Biochemist: The target is a biotin/lipoyl-containing protein from Bacillaceae: VSTLDTATFLYGMRLGEEIEVEIEKGKTLIVKLVSIGQPLADGTRVVYFELNGQSREVIIKDENIKSSVVSKVKADPKNKEQIGATMPGTVIRVVVEKGDQVKQGDHLIITEAMKMETTVQAPFSGTIKDIYVKDGEAISTGDLLIEITK

The starting design is a 68-residue minibinder: HSKEFKRILYEILITEMLYEMAYIILYFRENPYLGGYYSRYEIRRMLESVIETGAKAIEKVLDDDDDD

Predicted starting complex, target first:
């Protein structure tokens, strides 16, 4: 028995591991993770798979990986009225409505990040202009959540 | 035209499926602190969901012209 790579074990798919999914009776799709290439000079990486025994290569931009799960709209960091997510997570509940008056420190959104409940709080007093997320929605770092008008 | 179009669509769907898988794999490897917050089962489920979605789309493309 070969020793498993602890890091690979933690990430849901080991190098050399296959996932088999039946498309329909008698037809299967077998995806094997072969290897992960080193970062290239142009900021990309190549991930090598086998699909039903055929080699397949996927090119991924590191920028996309490091900017977390892609969401629709990002908060503009220069616009302080736009409240962005500080970390990836899931919206448990939006506790305000459009038009609500809030004060600095008021809870706006309850989120779950990394198995912990956290809150998004108003950074200043104002009126809720727009809400861009819903209960149960996945969010990524920088996603636009709420806009508050002073 | 139909046969060539289906082959092109198959390749696009395969590429998109594998791209999403690669994204998930690299995301957790490049952010190792997340390994303490997401179980192996949850990460595996994400990968399986991508494959299941891709497989369904590919199944439609691989259906004979008889299905179209």
């Amino acid at each position: 028995v070969s020793t498993l790579d602890t890091a690979t074990f933690l990430y849901g798919m080991r190098l050399g591991e296959e996932i088999e999914v039946e498309i329909e009776k008698g037809k299967t799709l077998i995806v094997k993770l072969v290897s992960i290439g080193q970062p290239l000079a142009d900021g990309t990486r190549v991930v090598y798979f086998e699909l039903n025994g055929q080699s397949r290569e996927v090119i991924i931009k590191d920028e996309n990986i490091k900017s977390s799960v892609v969401s629709k709209v990002k908060a503009d960091p220069k616009n302080k009225e736009q409240i962005g997510a500080t970390m990836p997570g899931t919206v448990i509940r939006v506790v305000v409505e459009k038009g609500d008056q809030v004060k600095q420190g008021d809870h706006l959104i309850i989120t779950e990040a990394m198995k912990m409940e956290t809150t998004v709080q108003a950074p200043f007093s104002g009126t809720i202009k727009d809400i861009y997320v819903k209960d149960g929605e996945a969010i990524s770092t920088g996603d636009l959540l709420i806009e508050i008008t002073k | 035209h139909s046969k060539e179009f289906k082959r092109i669509l198959y390749e696009i769907l395969i590429t998109e499926m594998l791209y999403e898988m690669a994204y998930i794999i690299l995301y957790f490897r490049e952010n190792p602190y997340l390994g303490g917050y997401y179980s192996r089962y949850e990460i595996r489920r994400m990968l399986e969901s991508v494959i299941e979605t891709g497989a369904k789309a590919i199944e439609k493309v691989l259906d004979d012209d008889d299905d179209d």

Where does it sit?

Structural biologist: Helices 1 and 3 cover hydrophobic strands bearing target Ile19, Val31, Phe49 and Ile60. Binder Glu11, Glu30 and Arg44 form salt bridges with target Arg56, Arg45 and Glu17, respectively. All structures and outcomes here are computed, not measured.

Biochemist: Each round is compared with the baseline, the best design so far. What do Y23E in helix 1 and E48V in helix 3 do?

Structural biologist: They are predicted to be beneficial and enter the baseline. Binder Tyr23 lies against target Ile65, whereas Glu23 meets target Ile60 and Pro88 and hydrogen-bonds to Thr141. Binder Ile24 and Tyr27 also gain loop contacts. Valine gives target Ile19 a nonpolar partner where glutamate only grazes it. Either swap could be responsible.

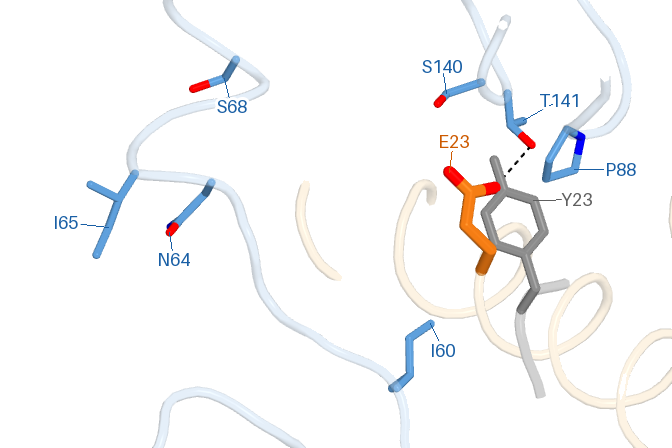
Y23E near target Ile60, Pro88 and Thr141, with the old side chain gray, the new one orange and target residues blue. Throughout, dashed lines are the polar contacts of just the one model drawn; a bond that most other predictions lack is treated as absent in the text.

Biochemist: And Y27Q in helix 1 with M46T in helix 3?

Structural biologist: That pair is predicted to be strongly deleterious. Glutamine trades the tyrosine's contacts with target Lys74, Thr141 and Gly142 for Pro88, threonine loses target Thr86, and the binder shifts. The larger side chains probably help seat it against these loops.

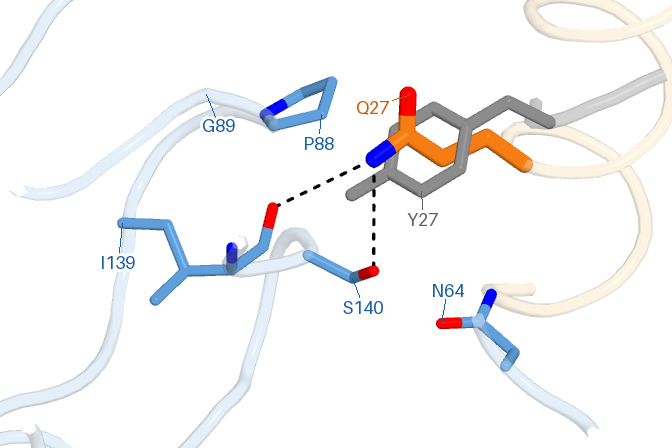
Y27Q near target Pro88 and Gly89, with the old binder laid onto the new pose.

Biochemist: What about L26F in helix 1 and I51K in helix 3?

Structural biologist: The prediction is strongly deleterious, with no reliable placement of the binder. In the baseline, Leu26 touches target Arg45 and Ile60, while Ile51 nestles among target Ile19, Val21, Leu29 and Val31. Burying a charge there is probably costly, though the bulkier phenylalanine may contribute.

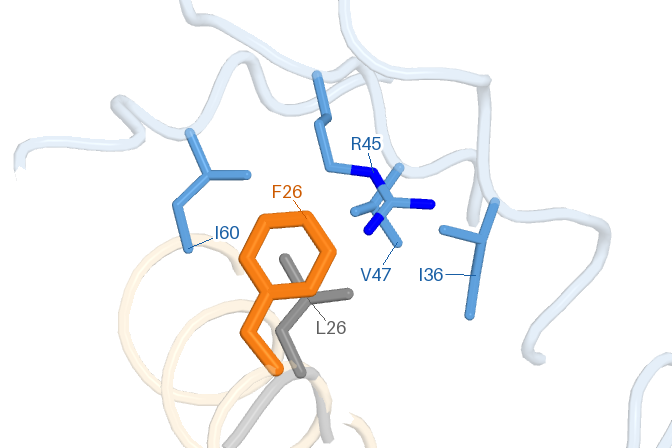
L26F near target Arg45 and Ile60, with the variant laid onto the earlier pose.

Biochemist: How do P32E and L34E fare in helix 2?

Structural biologist: They are predicted to be strongly deleterious. Binder Glu32 only brushes target Tyr11, where proline has no lasting partner, and Glu34 gives up leucine's contact with target Pro77. Helix 1 loses loop contacts too, suggesting a wider disturbance.

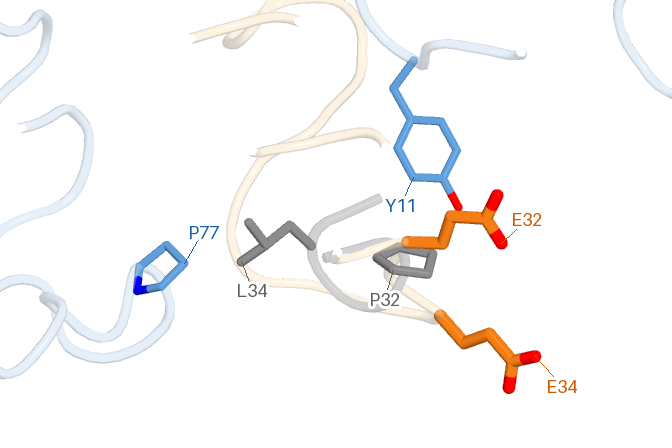
P32E and L34E with target Tyr11 and Pro77.

Biochemist: What if E20K and E52K reverse charges in helices 1 and 3?

Structural biologist: The predicted effect is neutral, so the baseline stays. Binder Lys20 keeps target Pro88, hydrogen-bonds to its backbone and adds Ala113 and Met114. Either residue at binder position 52 rests on target Val21. Extra contacts need not mean a better design.

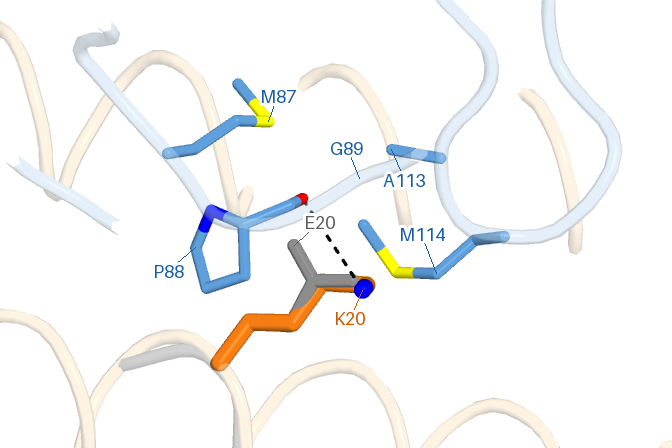
E20K near target Pro88, Ala113 and Met114.

Biochemist: And F28L in helix 1 with E59I in helix 3?

Structural biologist: Together they are predicted to be strongly deleterious. Leucine, like phenylalanine, hardly reaches target Tyr11. Isoleucine removes a repulsion with target Glu24 and lies against Ile23, which looks helpful. The cost may instead reflect helix 1 losing packing against target Met87, Pro88 and Thr141.

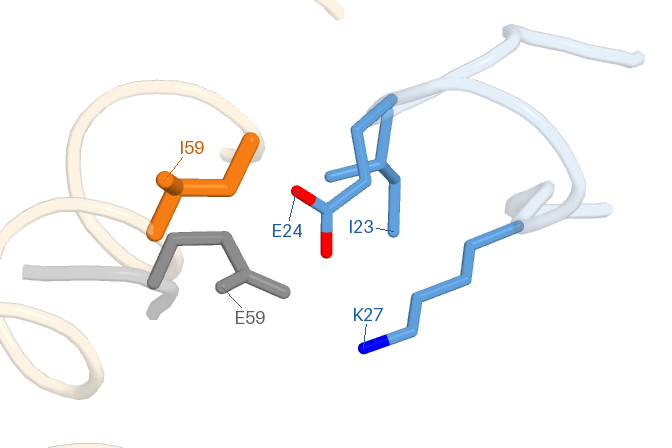
E59I near target Ile23 and Glu24.

Biochemist: What comes of I24L in helix 1 and P32A in helix 2?

Structural biologist: This round is predicted to be deleterious. Leucine keeps isoleucine's contact with target Thr141 but loses Met87, so branching may matter. Binder position 32 has no stable partner either way, although replacing proline could alter the backbone.

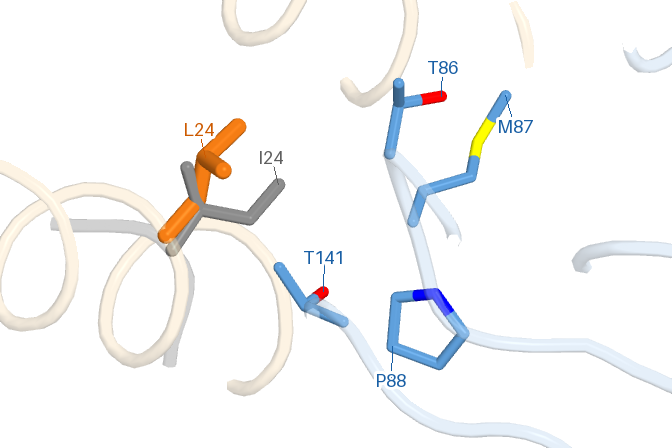
I24L near target Met87 and Thr141.

Biochemist: How about F28W in helix 1 and A57Q in helix 3?

Structural biologist: They are predicted to be deleterious. The larger ring still only skims target Tyr11. Glutamine exchanges alanine's contact with target Met116 for Met114 and Lys115, hydrogen-bonding to the Met114 backbone. Other contacts come and go, leaving no clear cause.

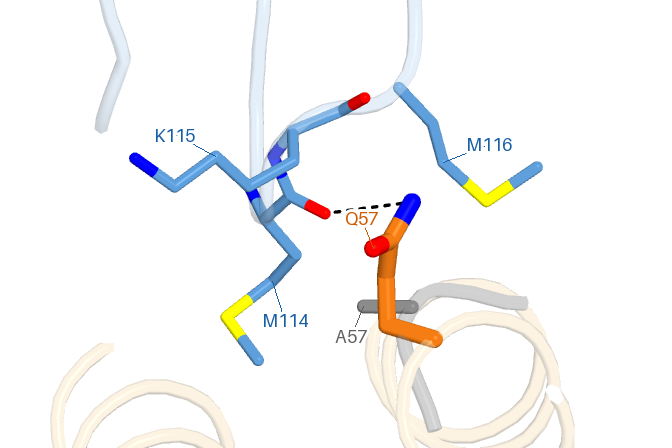
A57Q near target Met114, Lys115 and Met116.

Biochemist: What does E20K do alongside E23Y, both in helix 1?

Structural biologist: The combination is predicted to be deleterious. Tyrosine replaces glutamate's hydrogen bond to target Thr141 with one to the Asn64 backbone. The binder moves, and its Lys20 leaves target Pro88, just grazing Lys115. This suggests that binder Glu23 helps set the pose.

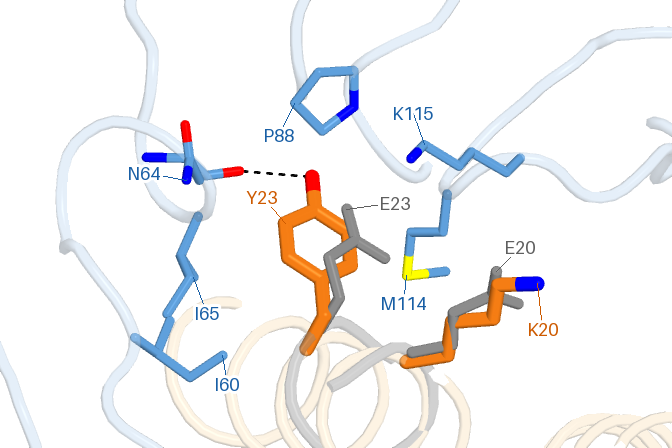
E23Y and E20K near target Asn64, Pro88 and Lys115, with the old binder laid onto the new pose.

Biochemist: And I24T in helix 1 with G54D in helix 3?

Structural biologist: These are predicted to be strongly deleterious, and no trustworthy complex emerges. Threonine removes nonpolar surface that faces target Met87 and Thr141 in the baseline. Aspartate adds bulk and charge where glycine lies near target Met114. Either could spoil the fit.

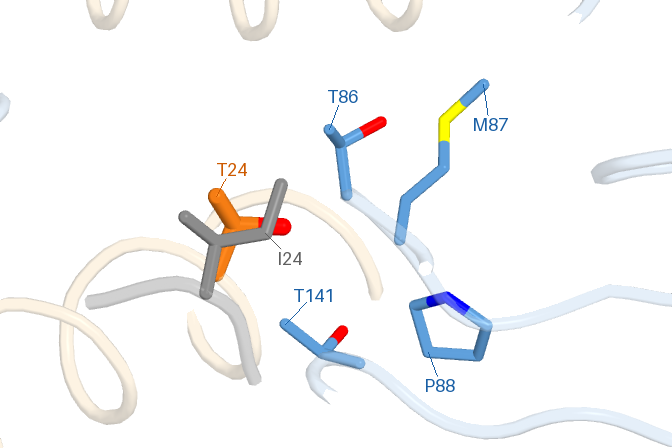
I24T near target Met87 and Thr141.

Biochemist: What about I14A with E20K, both in helix 1?

Structural biologist: The pair is predicted to be beneficial and joins the baseline. Alanine largely withdraws from target Leu51 and Arg56, while binder Met17 picks up that leucine and Leu18 gains target Val31. Lysine again reaches target Ala113 and Met114 and donates a hydrogen bond to the Pro88 backbone, which glutamate cannot. Neither swap appears alone, so the credit stays unassigned.

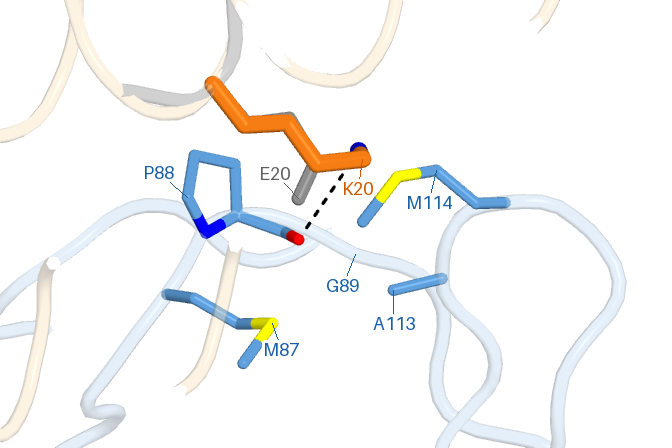
E20K beside target Pro88, Ala113 and Met114.

Biochemist: How do G35L in helix 2 and E59K in helix 3 fare?

Structural biologist: They are predicted to be beneficial, and both carry forward. Leucine reaches target Tyr11, where glycine offers no steady contact. Lysine keeps target Ile23 and lies against Glu24, replacing a like charge with an opposite one. Both added packing and reduced repulsion plausibly help.

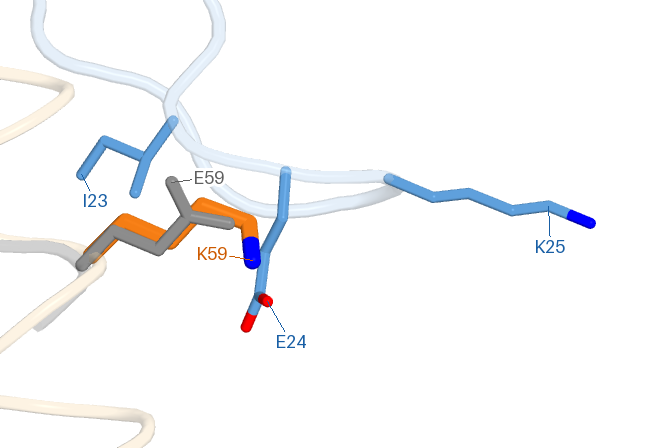
E59K near target Ile23 and Glu24.

Biochemist: And E16R in helix 1 with N31Q in the following loop?

Structural biologist: A deleterious effect is predicted. Arginine loses glutamate's faint touch on target Met114, and binder position 31 remains unengaged. The damage may be indirect: binder Leu13 and Met17 leave target Met114, and binder Lys20 loses its hydrogen bond.

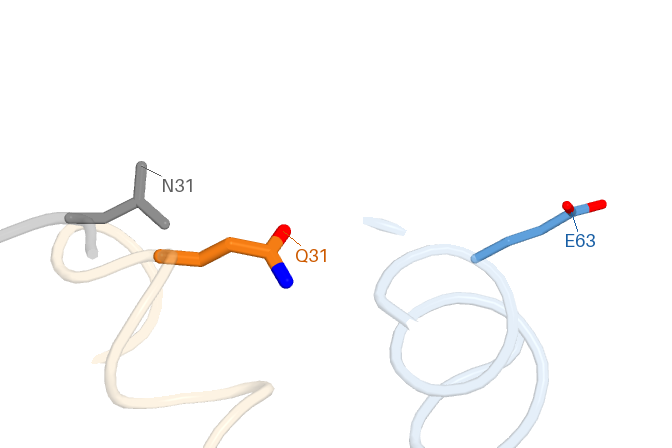
N31Q with target Glu63.

Biochemist: What follows from L18Q in helix 1 and A57E in helix 3?

Structural biologist: They are predicted to be strongly deleterious, leaving the binder's position uncertain. In the baseline, leucine contacts target Val31, Phe49 and Arg56, and alanine meets target Met114 and Met116. Polar replacements probably suit these largely greasy patches poorly.

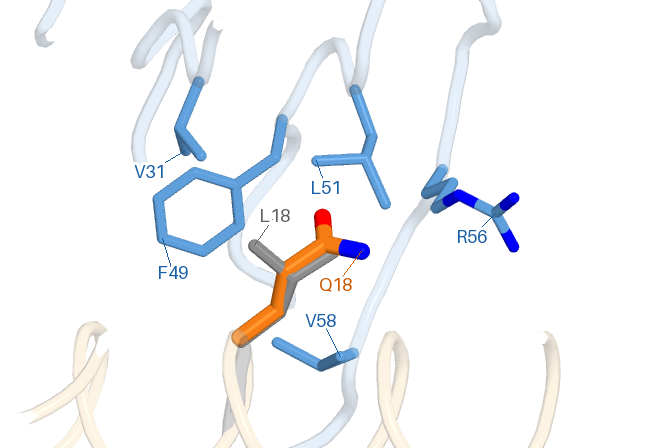
L18Q near target Val31, Phe49 and Arg56.

Biochemist: How about L26I in helix 1 and I51V in helix 3?

Structural biologist: These are predicted to be neutral and are not kept. Binder Ile26 retains target Arg45, Val47 and Ile60, and binder Val51 occupies the same hydrophobic cluster as isoleucine. Modest aliphatic changes appear tolerable here.

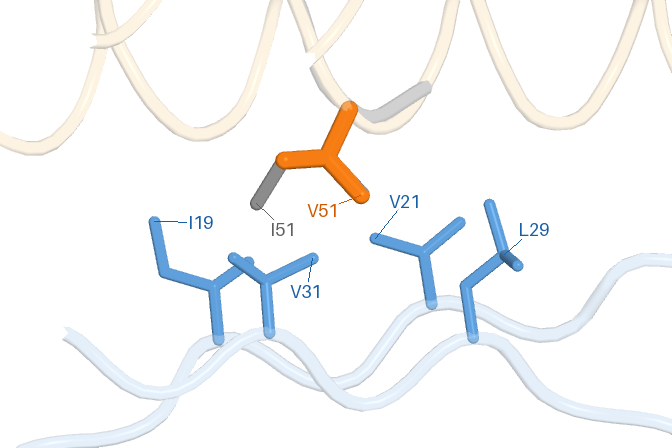
I51V among target Ile19, Val21, Leu29 and Val31.

Biochemist: And F28R in helix 1 with K59R in helix 3?

Structural biologist: The round is predicted to be strongly deleterious. Binder Arg28 keeps the contact phenylalanine now makes with target Tyr11. Binder Arg59 retains lysine's partners and adds a hydrogen bond to the target Ile23 backbone. The explanation may lie elsewhere, as binder Glu23 loses its hydrogen bonds to target Thr141, and binder Ile24 leaves target Met87.

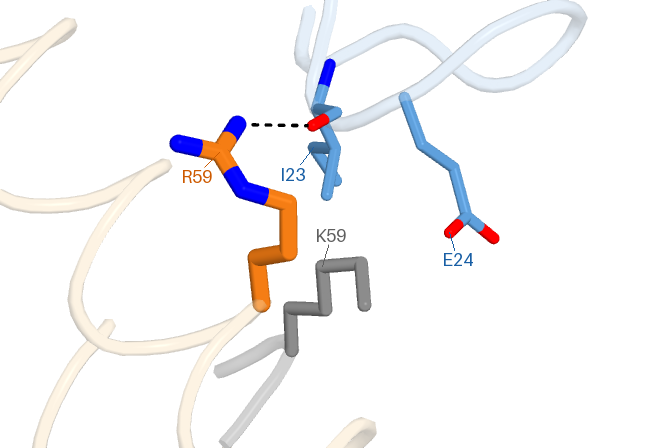
K59R near target Ile23 and Glu24.

Biochemist: What do Y37W in helix 2 and G54L in helix 3 do?

Structural biologist: They are predicted to be strongly deleterious. Tryptophan forfeits tyrosine's packing against target Pro77 and Lys78. Leucine, like glycine, scarcely meets target Leu29, which binder Met17 now loses. Position 54 may have little room for a side chain.

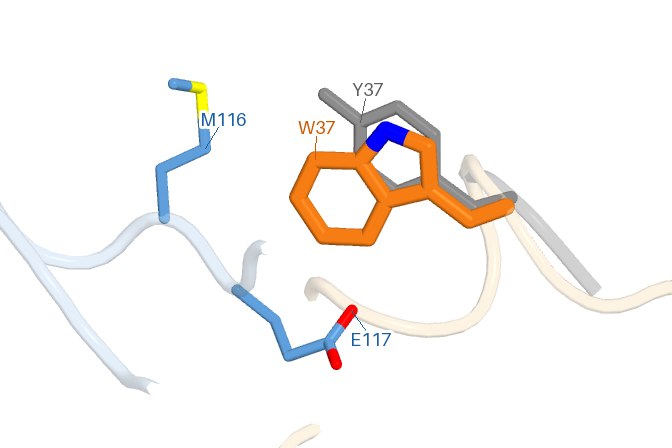
Y37W with target Met116 and Glu117, with the old binder laid onto the new pose.

Biochemist: Which design comes out best?

Structural biologist: The one carrying I14A, E20K, Y23E, G35L, E48V and E59K, predicted to be far better than the start: HSKEFKRILYEILATEMLYKMAEIILYFRENPYLLGYYSRYEIRRMLVSVIETGAKAIKKVLDDDDDD

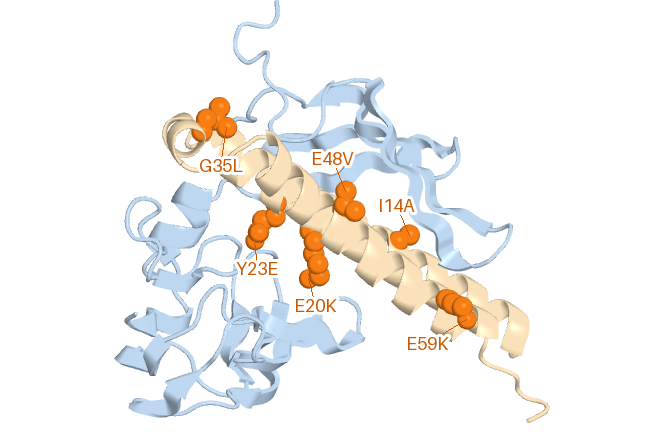
The final complex, with the target pale blue, the binder pale orange and changed side chains as orange spheres.

Biochemist: So what does this target want from a binder?

Structural biologist: The predictions favor a hydrophobic face over its strands, built from binder Leu18, Met21, Ala22 and Ile25, with aliphatic residues at 26, 48 and 51. They also favor engaging its loops, through hydrogen bonds from binder Lys20 and Glu23 and packing from Ile24, Tyr27, Leu34, Leu35, Tyr37 and Met46. At the rim, the best design keeps the original salt bridges and puts lysine beside target Glu24.

Because the swaps come in pairs, individual warnings are tentative. The predictions argue against polar residues at binder positions 18, 24, 51 and 57, enlarging Gly54, or replacing Phe28. A new local contact seems a poor trade for losing target Met87, Pro88 or Thr141.